Interviewer: The target is a DUF1440 domain-containing protein from Saccharopolyspora: MTHLLRGLAAGAAGTTALNTATYLDMVLRGRPASSTPEETVRSAERIANTSLGSEAAESAGENRRTGVGALLGIGSGLGAGLLHALLRHRLPHAPGPLLALATAAAANAISVVPMTALGVTQPRSWPASSWASDLIPHFVFGVVTAATYDLLGPRSGH

The starting minibinder is: NDDEVERDTIIFRFMQLYFDQQLFLIMKKGGGEETERELFETITKLLKFNKYMAKRFLKYKEQ

Predicted structure:
Amino acid sequence: MTHLLRGLAAGAAGTTALNTATYLDMVLRGRPASSTPEETVRSAERIANTSLGSEAAESAGENRRTGVGALLGIGSGLGAGLLHALLRHRLPHAPGPLLALATAAAANAISVVPMTALGVTQPRSWPASSWASDLIPHFVFGVVTAATYDLLGPRSGH
Amino acid sequence: NDDEVERDTIIFRFMQLYFDQQLFLIMKKGGGEETERELFETITKLLKFNKYMAKRFLKYKEQ
């Protein structure tokens, strides 16, 4: 099995686990959904001088922005899975927890750096609770991605 | 064999994305007791599927 296929499958599992953790947090604590994915898409639309919806179809435009934001999340999660595959390929003997942490950090940067660059958020102004709400789901991503990648690995011992 | 492992890996990837989409659609409907129940039921199905597939992948490693 190619490390491309392994990486994509691991990233898919990690993305699903991250979203599960986020949705459980929203349900169990009753907290609102972050509008940050939609705001990132709106900022990109302004920079690209385009729109995913007209004013006359405002609810349809908002649904499209929500959908594009979700696809960006899936894409970045798959990309981080491929990065994990590359890291494990280059570092076949590295401790699993180290690579899980590196993958979590990369996934976190992939999500936060573009939003900061677009002006959607400012991590320097985040309270400690916002940092925890951001870091914990990305830790879940890194752990699940790393564990899934190793699970999908070749047969050991022969 | 290698063909079975690759097929199962493709299925596993597809099912992860399928469950991710199902969770997204449930959350788009909005909150409420029915939405919470549907979310937990879907998560339970996801966990059962992941457990089943993990057992299959572990068996392939033993062969």

Designer: Every structure and binding effect we discuss is computed rather than measured.

Interviewer: Is Gln16Asn likely to make the binder stickier toward the target?

Designer: No, binding is likely unchanged. Both residues rest against the target's Ala12 and Ala13 and hydrogen-bond to Thr16 through a backbone atom, so the shorter amide seems to do the same job. The binder's Phe12 gains contact with target Ala9, without evident benefit. The parent sequence keeps Gln16.

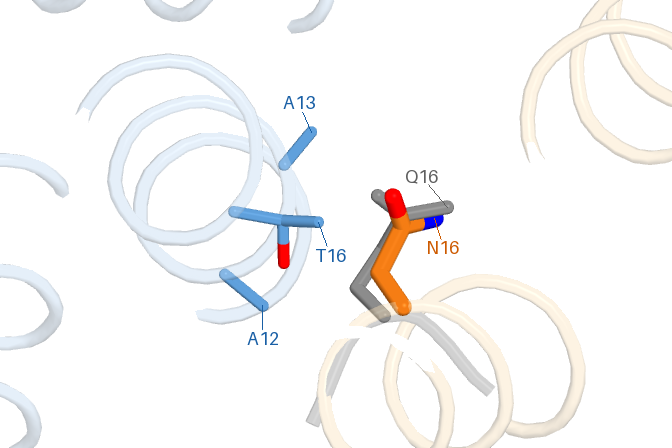
Gln16Asn beside target Ala12, Ala13 and Thr16, with the old side chain gray, the new one orange and target residues blue. Here and below, any dashes link polar atoms that lie close in one sampled model; the description keeps to bonds found in a majority of the models.

Interviewer: Suppose we introduce Phe40His. What happens to binding?

Designer: Predicted binding decreases. Phe40, in the binder's second helix, lies against the target's Leu24 and Val27. The variant has no reliable modelled position, but a smaller, more polar ring probably suits those greasy side chains less well. Phe40 stays.

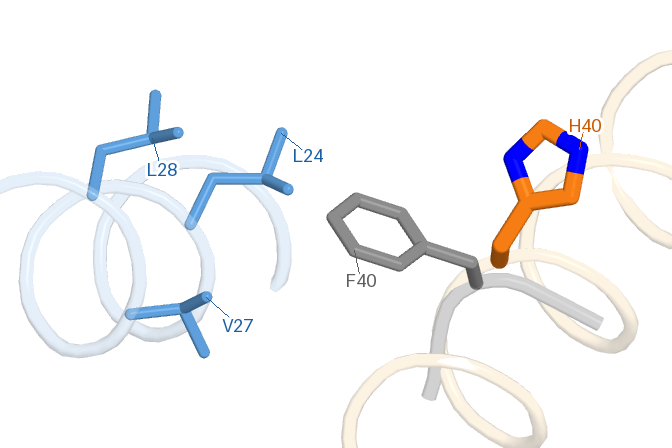
Phe40His with target Leu24, Val27 and Leu28.

Interviewer: How does Glu6Ala affect the thermodynamic favourability of binding?

Designer: It is predicted to go down, so Glu6 stays. This first-helix residue touches the target's Leu5, and how the alanine variant sits is uncertain. Glutamate's methylene groups may offer leucine a surface that a lone methyl cannot.

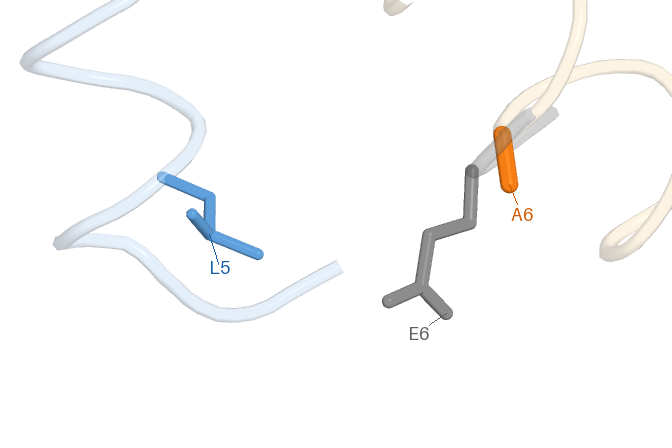
Glu6Ala next to target Leu5.

Interviewer: Would Thr9Met make the binder stickier?

Designer: No, likely less sticky. Thr9 nestles among the target's Met1, Leu5 and Leu152. Methionine matches their hydrophobic character but may be too long for the space, though the variant's placement is too unsure to confirm that. We keep threonine.

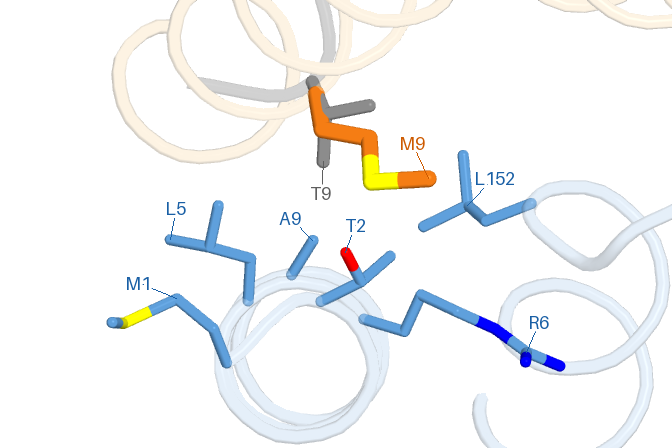
Thr9Met with target residues including Met1, Leu5 and Leu152.

Interviewer: What happens to binding with Lys61Pro?

Designer: It decreases in the prediction, with no dependable bound arrangement. Lys61, near the end of the second helix, leans on target Leu151 and hydrogen-bonds to the backbone of Asp150 and Leu151. Proline has no hydrogen-bond donor and tends to disrupt helices, and either could matter. Lysine remains.

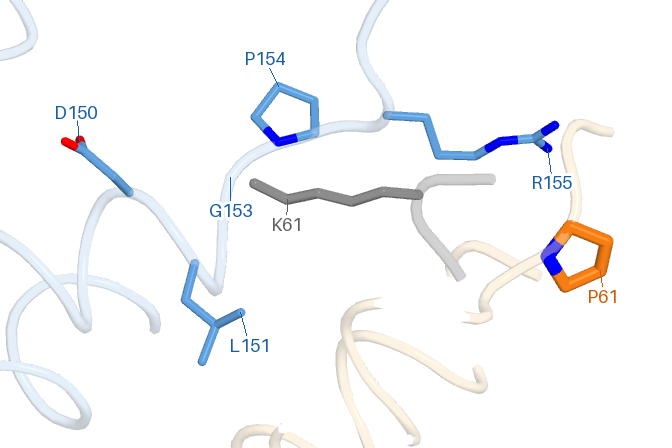
Lys61Pro, laid onto the earlier design's pose, near target Asp150, Leu151 and Arg155.

Interviewer: How does Gln63Glu affect the favourability of binding?

Designer: The computed favourability goes down. Gln63, the binder's terminal loop residue, only grazes the target's Arg155. A negative charge might seem attractive there, yet the variant cannot be placed with confidence, and the contacts don't explain the loss. Gln63 stays.

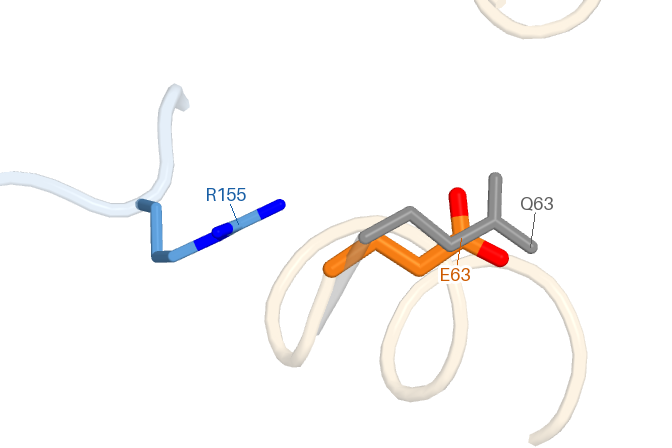
Gln63Glu near target Arg155.

Interviewer: Is Leu23Met likely to give a stickier binder?

Designer: Yes, likely stickier. Leu23, in the first helix, meets the target's Tyr23. Methionine keeps that contact and also reaches target Thr20, suggesting that a flexible, unbranched chain follows this surface better. Met23 enters the parent sequence.

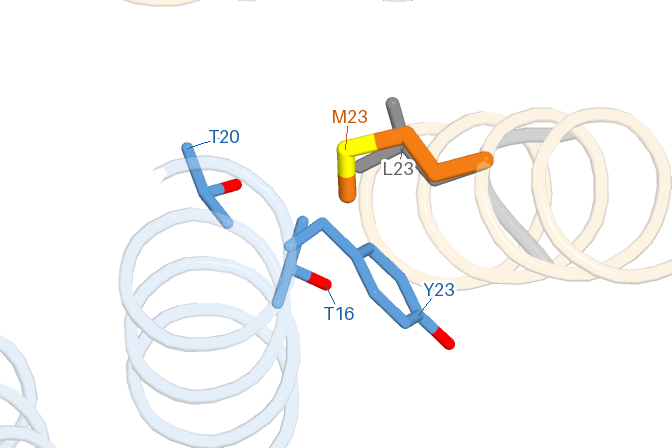
Leu23Met with target Thr16, Thr20 and Tyr23.

Interviewer: Say we introduce Glu6Gly into that parent sequence. What does binding do?

Designer: It is expected to decrease sharply, and the binder's location becomes uncertain. Glycine has no side chain to replace Glu6 against target Leu5, and it may also loosen the helix. As with alanine, trimming this position fares poorly, so glutamate stays.

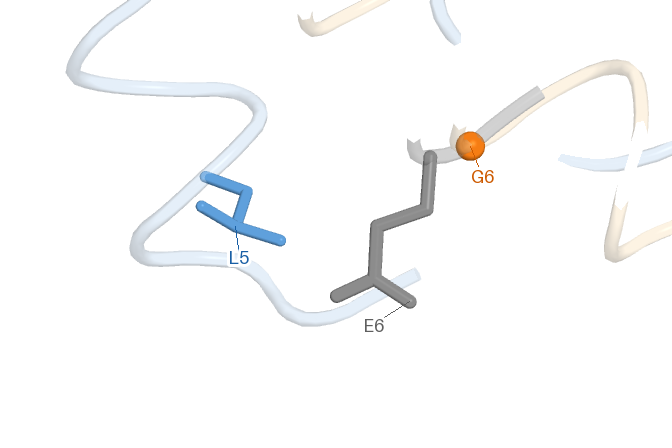
Glu6Gly beside target Leu5.

Interviewer: How is binding favourability affected by Val5Glu together with Thr9Val?

Designer: It is predicted to go up. Binder position 5 is peripheral: valine brushes target Met1, while glutamate brushes Leu152. Val9 keeps threonine's contacts with target Leu5 and Leu152, though not Met1 in this model. Replacing a hydroxyl with a methyl may suit those leucines without adding bulk, but neither mutation can be credited alone. Both join the parent sequence.

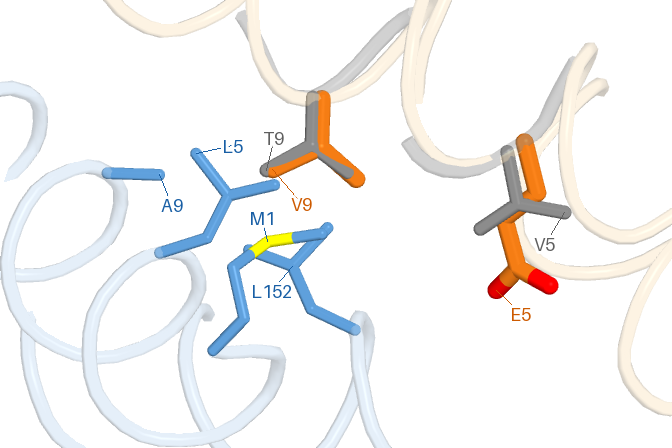
Thr9Val and Val5Glu with target Met1, Leu5, Ala9 and Leu152.

Interviewer: Would Leu39Lys plus Leu46Phe make it stickier?

Designer: No, likely far less sticky. In the second helix, Leu39 covers the target's Tyr23 and Val27, and Leu46 touches Thr16. Lysine could bring charge into a hydrophobic patch, and phenylalanine could crowd its neighbours. Without a trustworthy model of the complex or separate variants, the blame is unclear. Both leucines remain.

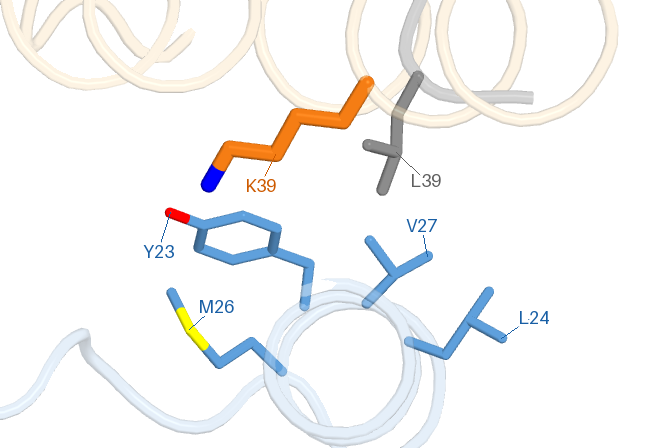
Leu39Lys with target Tyr23, Leu24, Met26 and Val27.

Interviewer: What happens to binding if we combine Glu6Val and Met23Ile?

Designer: Predicted binding decreases greatly, and no clear docking emerges. In the parent sequence, Glu6 contacts target Met1 and Leu5, while Met23 spans Thr20 and Tyr23. Both replacements branch close to the backbone, which may cost reach and helix stability. Either could be responsible, and neither is kept.

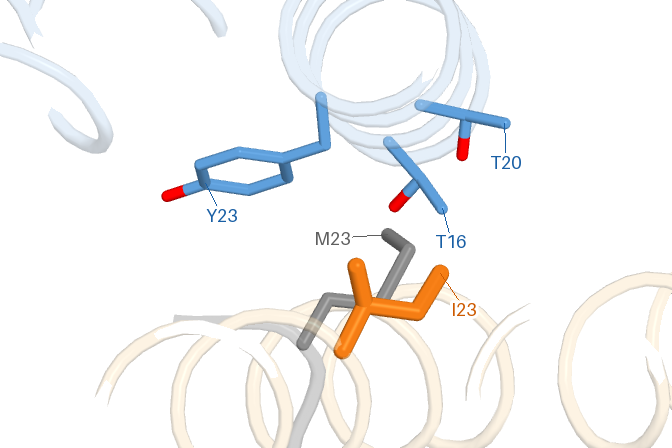
Met23Ile with target Thr16, Thr20 and Tyr23.

Interviewer: And the thermodynamic favourability with Asp20Leu?

Designer: It goes down steeply in the prediction. Asp20, in the first helix, sits against the target's Thr16 and hydrogen-bonds to Asn19. Leucine's side chain cannot make that bond, so this spot probably needs a polar partner, although the variant's geometry is unresolved. Asp20 stays.

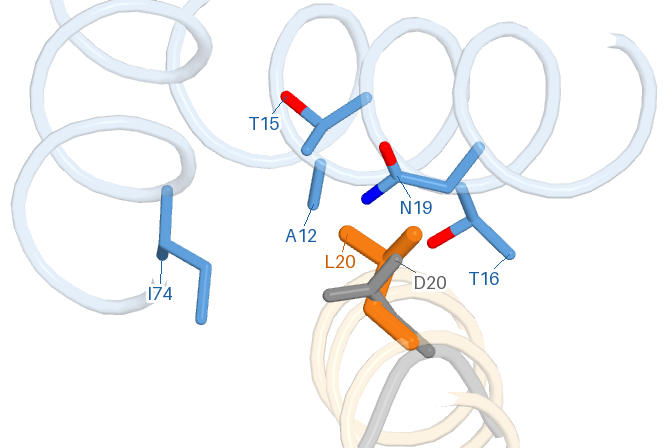
Asp20Leu, laid onto the earlier design's pose, near target Thr15, Thr16 and Asn19.

Interviewer: Are Val9Trp and Leu39Ile together likely to make the binder stickier?

Designer: No, likely much less sticky, with no convincing fit to the target. Val9 sits against target Leu5 and Leu152, where tryptophan may be too bulky, in line with the methionine result. Isoleucine could also alter how binder position 39 meets target Tyr23 and Val27, so the cause isn't isolated. The parent sequence is unchanged.

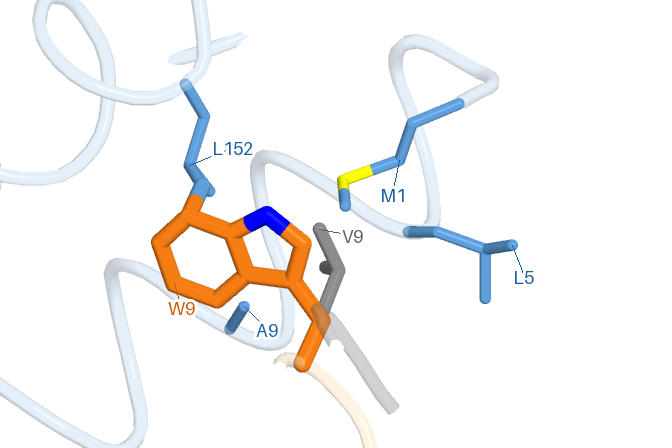
Val9Trp with target Met1, Leu5, Ala9 and Leu152.

Interviewer: Suppose we introduce Leu46Val with Ala54Glu. What happens to binding?

Designer: Modelled binding decreases. Leu46 rests on the target's Thr16, which the shorter valine scarcely reaches, and the binder's Asp20 also loses its packing there. Further along the second helix, Glu54 lies against target Leu151, which alanine only skims. Poorer coverage of Thr16 may outweigh that gain, though the two effects aren't separated. Neither mutation carries forward.

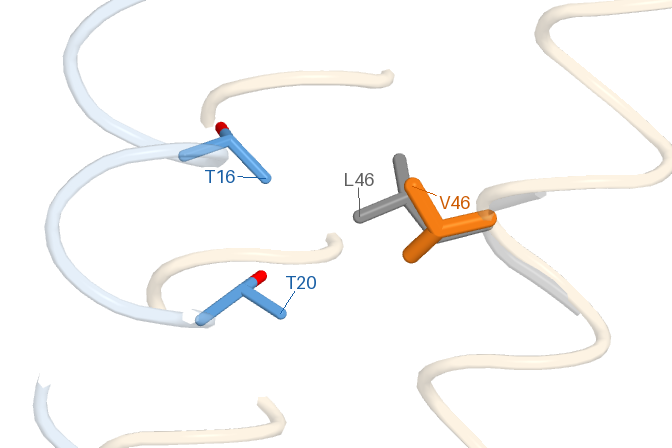
Leu46Val near target Thr16 and Thr20.

Interviewer: How does Phe12Ile affect binding favourability?

Designer: It is expected to fall a long way. From the first helix, Phe12 bridges the target's Ala13 and Thr148, which are distant in sequence. Isoleucine is hydrophobic too, but probably lacks the ring's reach and breadth. The prediction leaves the variant's placement in doubt, and Phe12 stays.

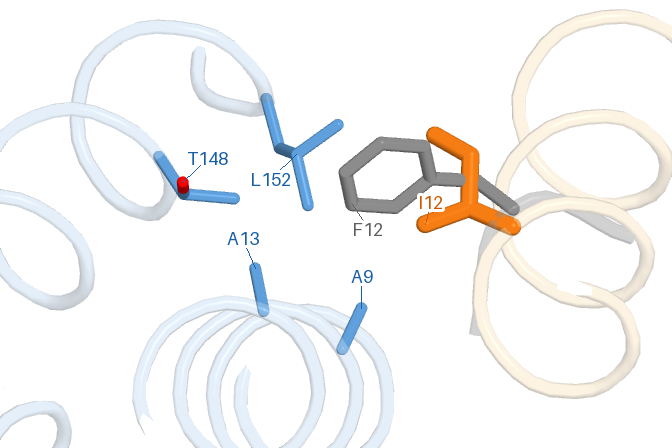
Phe12Ile, laid onto the earlier design's pose, with target Ala9, Ala13, Thr148 and Leu152.

Interviewer: Is Arg13Leu likely to make the binder stickier?

Designer: Yes, likely far stickier. Both side chains, in the first helix, contact the target's Leu8 and Ala9, and elsewhere the binder's Lys61 stops packing against target Arg155. The contacts alone don't explain so large a gain. Leucine plausibly covers this nonpolar patch without the cost of partly burying a charge. It joins the parent sequence.

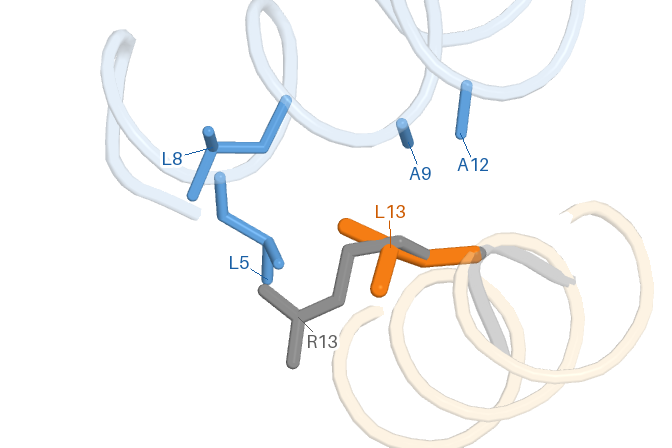
Arg13Leu with target Leu5, Leu8, Ala9 and Ala12.

Interviewer: Which design comes out best overall?

Designer: The one carrying Val5Glu, Thr9Val, Arg13Leu and Leu23Met. It has a confidently modelled interface and is predicted to bind far better than the starting design.

Its sequence is: NDDEEERDVIIFLFMQLYFDQQMFLIMKKGGGEETERELFETITKLLKFNKYMAKRFLKYKEQ

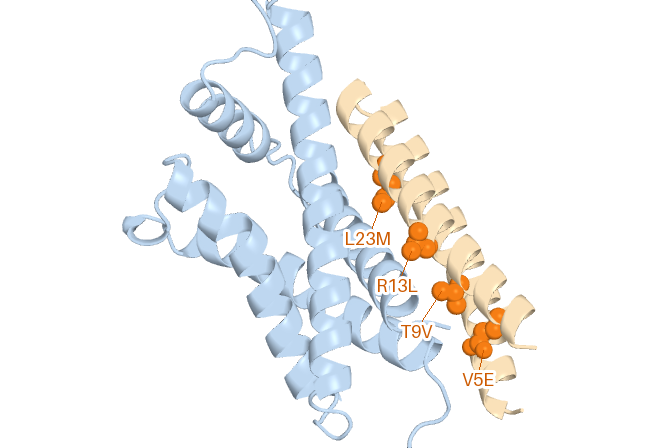
The whole final complex, with the target pale blue, the binder pale orange and side chains that differ from the start as orange spheres.

Interviewer: So what does this target want from a binder?

Designer: The predictions favour two helices presenting well-sized hydrophobic side chains. On the binder's first helix, that means a compact residue at 9 against target Leu5 and Leu152, an aromatic ring at 12 across Ala13 and Thr148, leucine at 13 over Leu8 and Ala9, and flexible methionine at 23 against Thr20 and Tyr23. On the second, they favour keeping Phe40 against target Leu24 and, less certainly, Leu39 against Tyr23 and Val27 and Leu46 against Thr16. The binder's Phe24, Met27, Ile43, Phe57 and Leu58 also make contacts, but no variant probes them.

Some positions appear to need polar residues. Binder Asp20 hydrogen-bonds to target Asn19, Lys61 to the backbone of Asp150, and either amide serves at 16. Glu6 and Gln63 are best left alone. The predictions argue against shortening position 6, enlarging 9, removing the ring at 12, restoring arginine at 13, making 20 hydrophobic, putting histidine at 40 or placing proline at 61.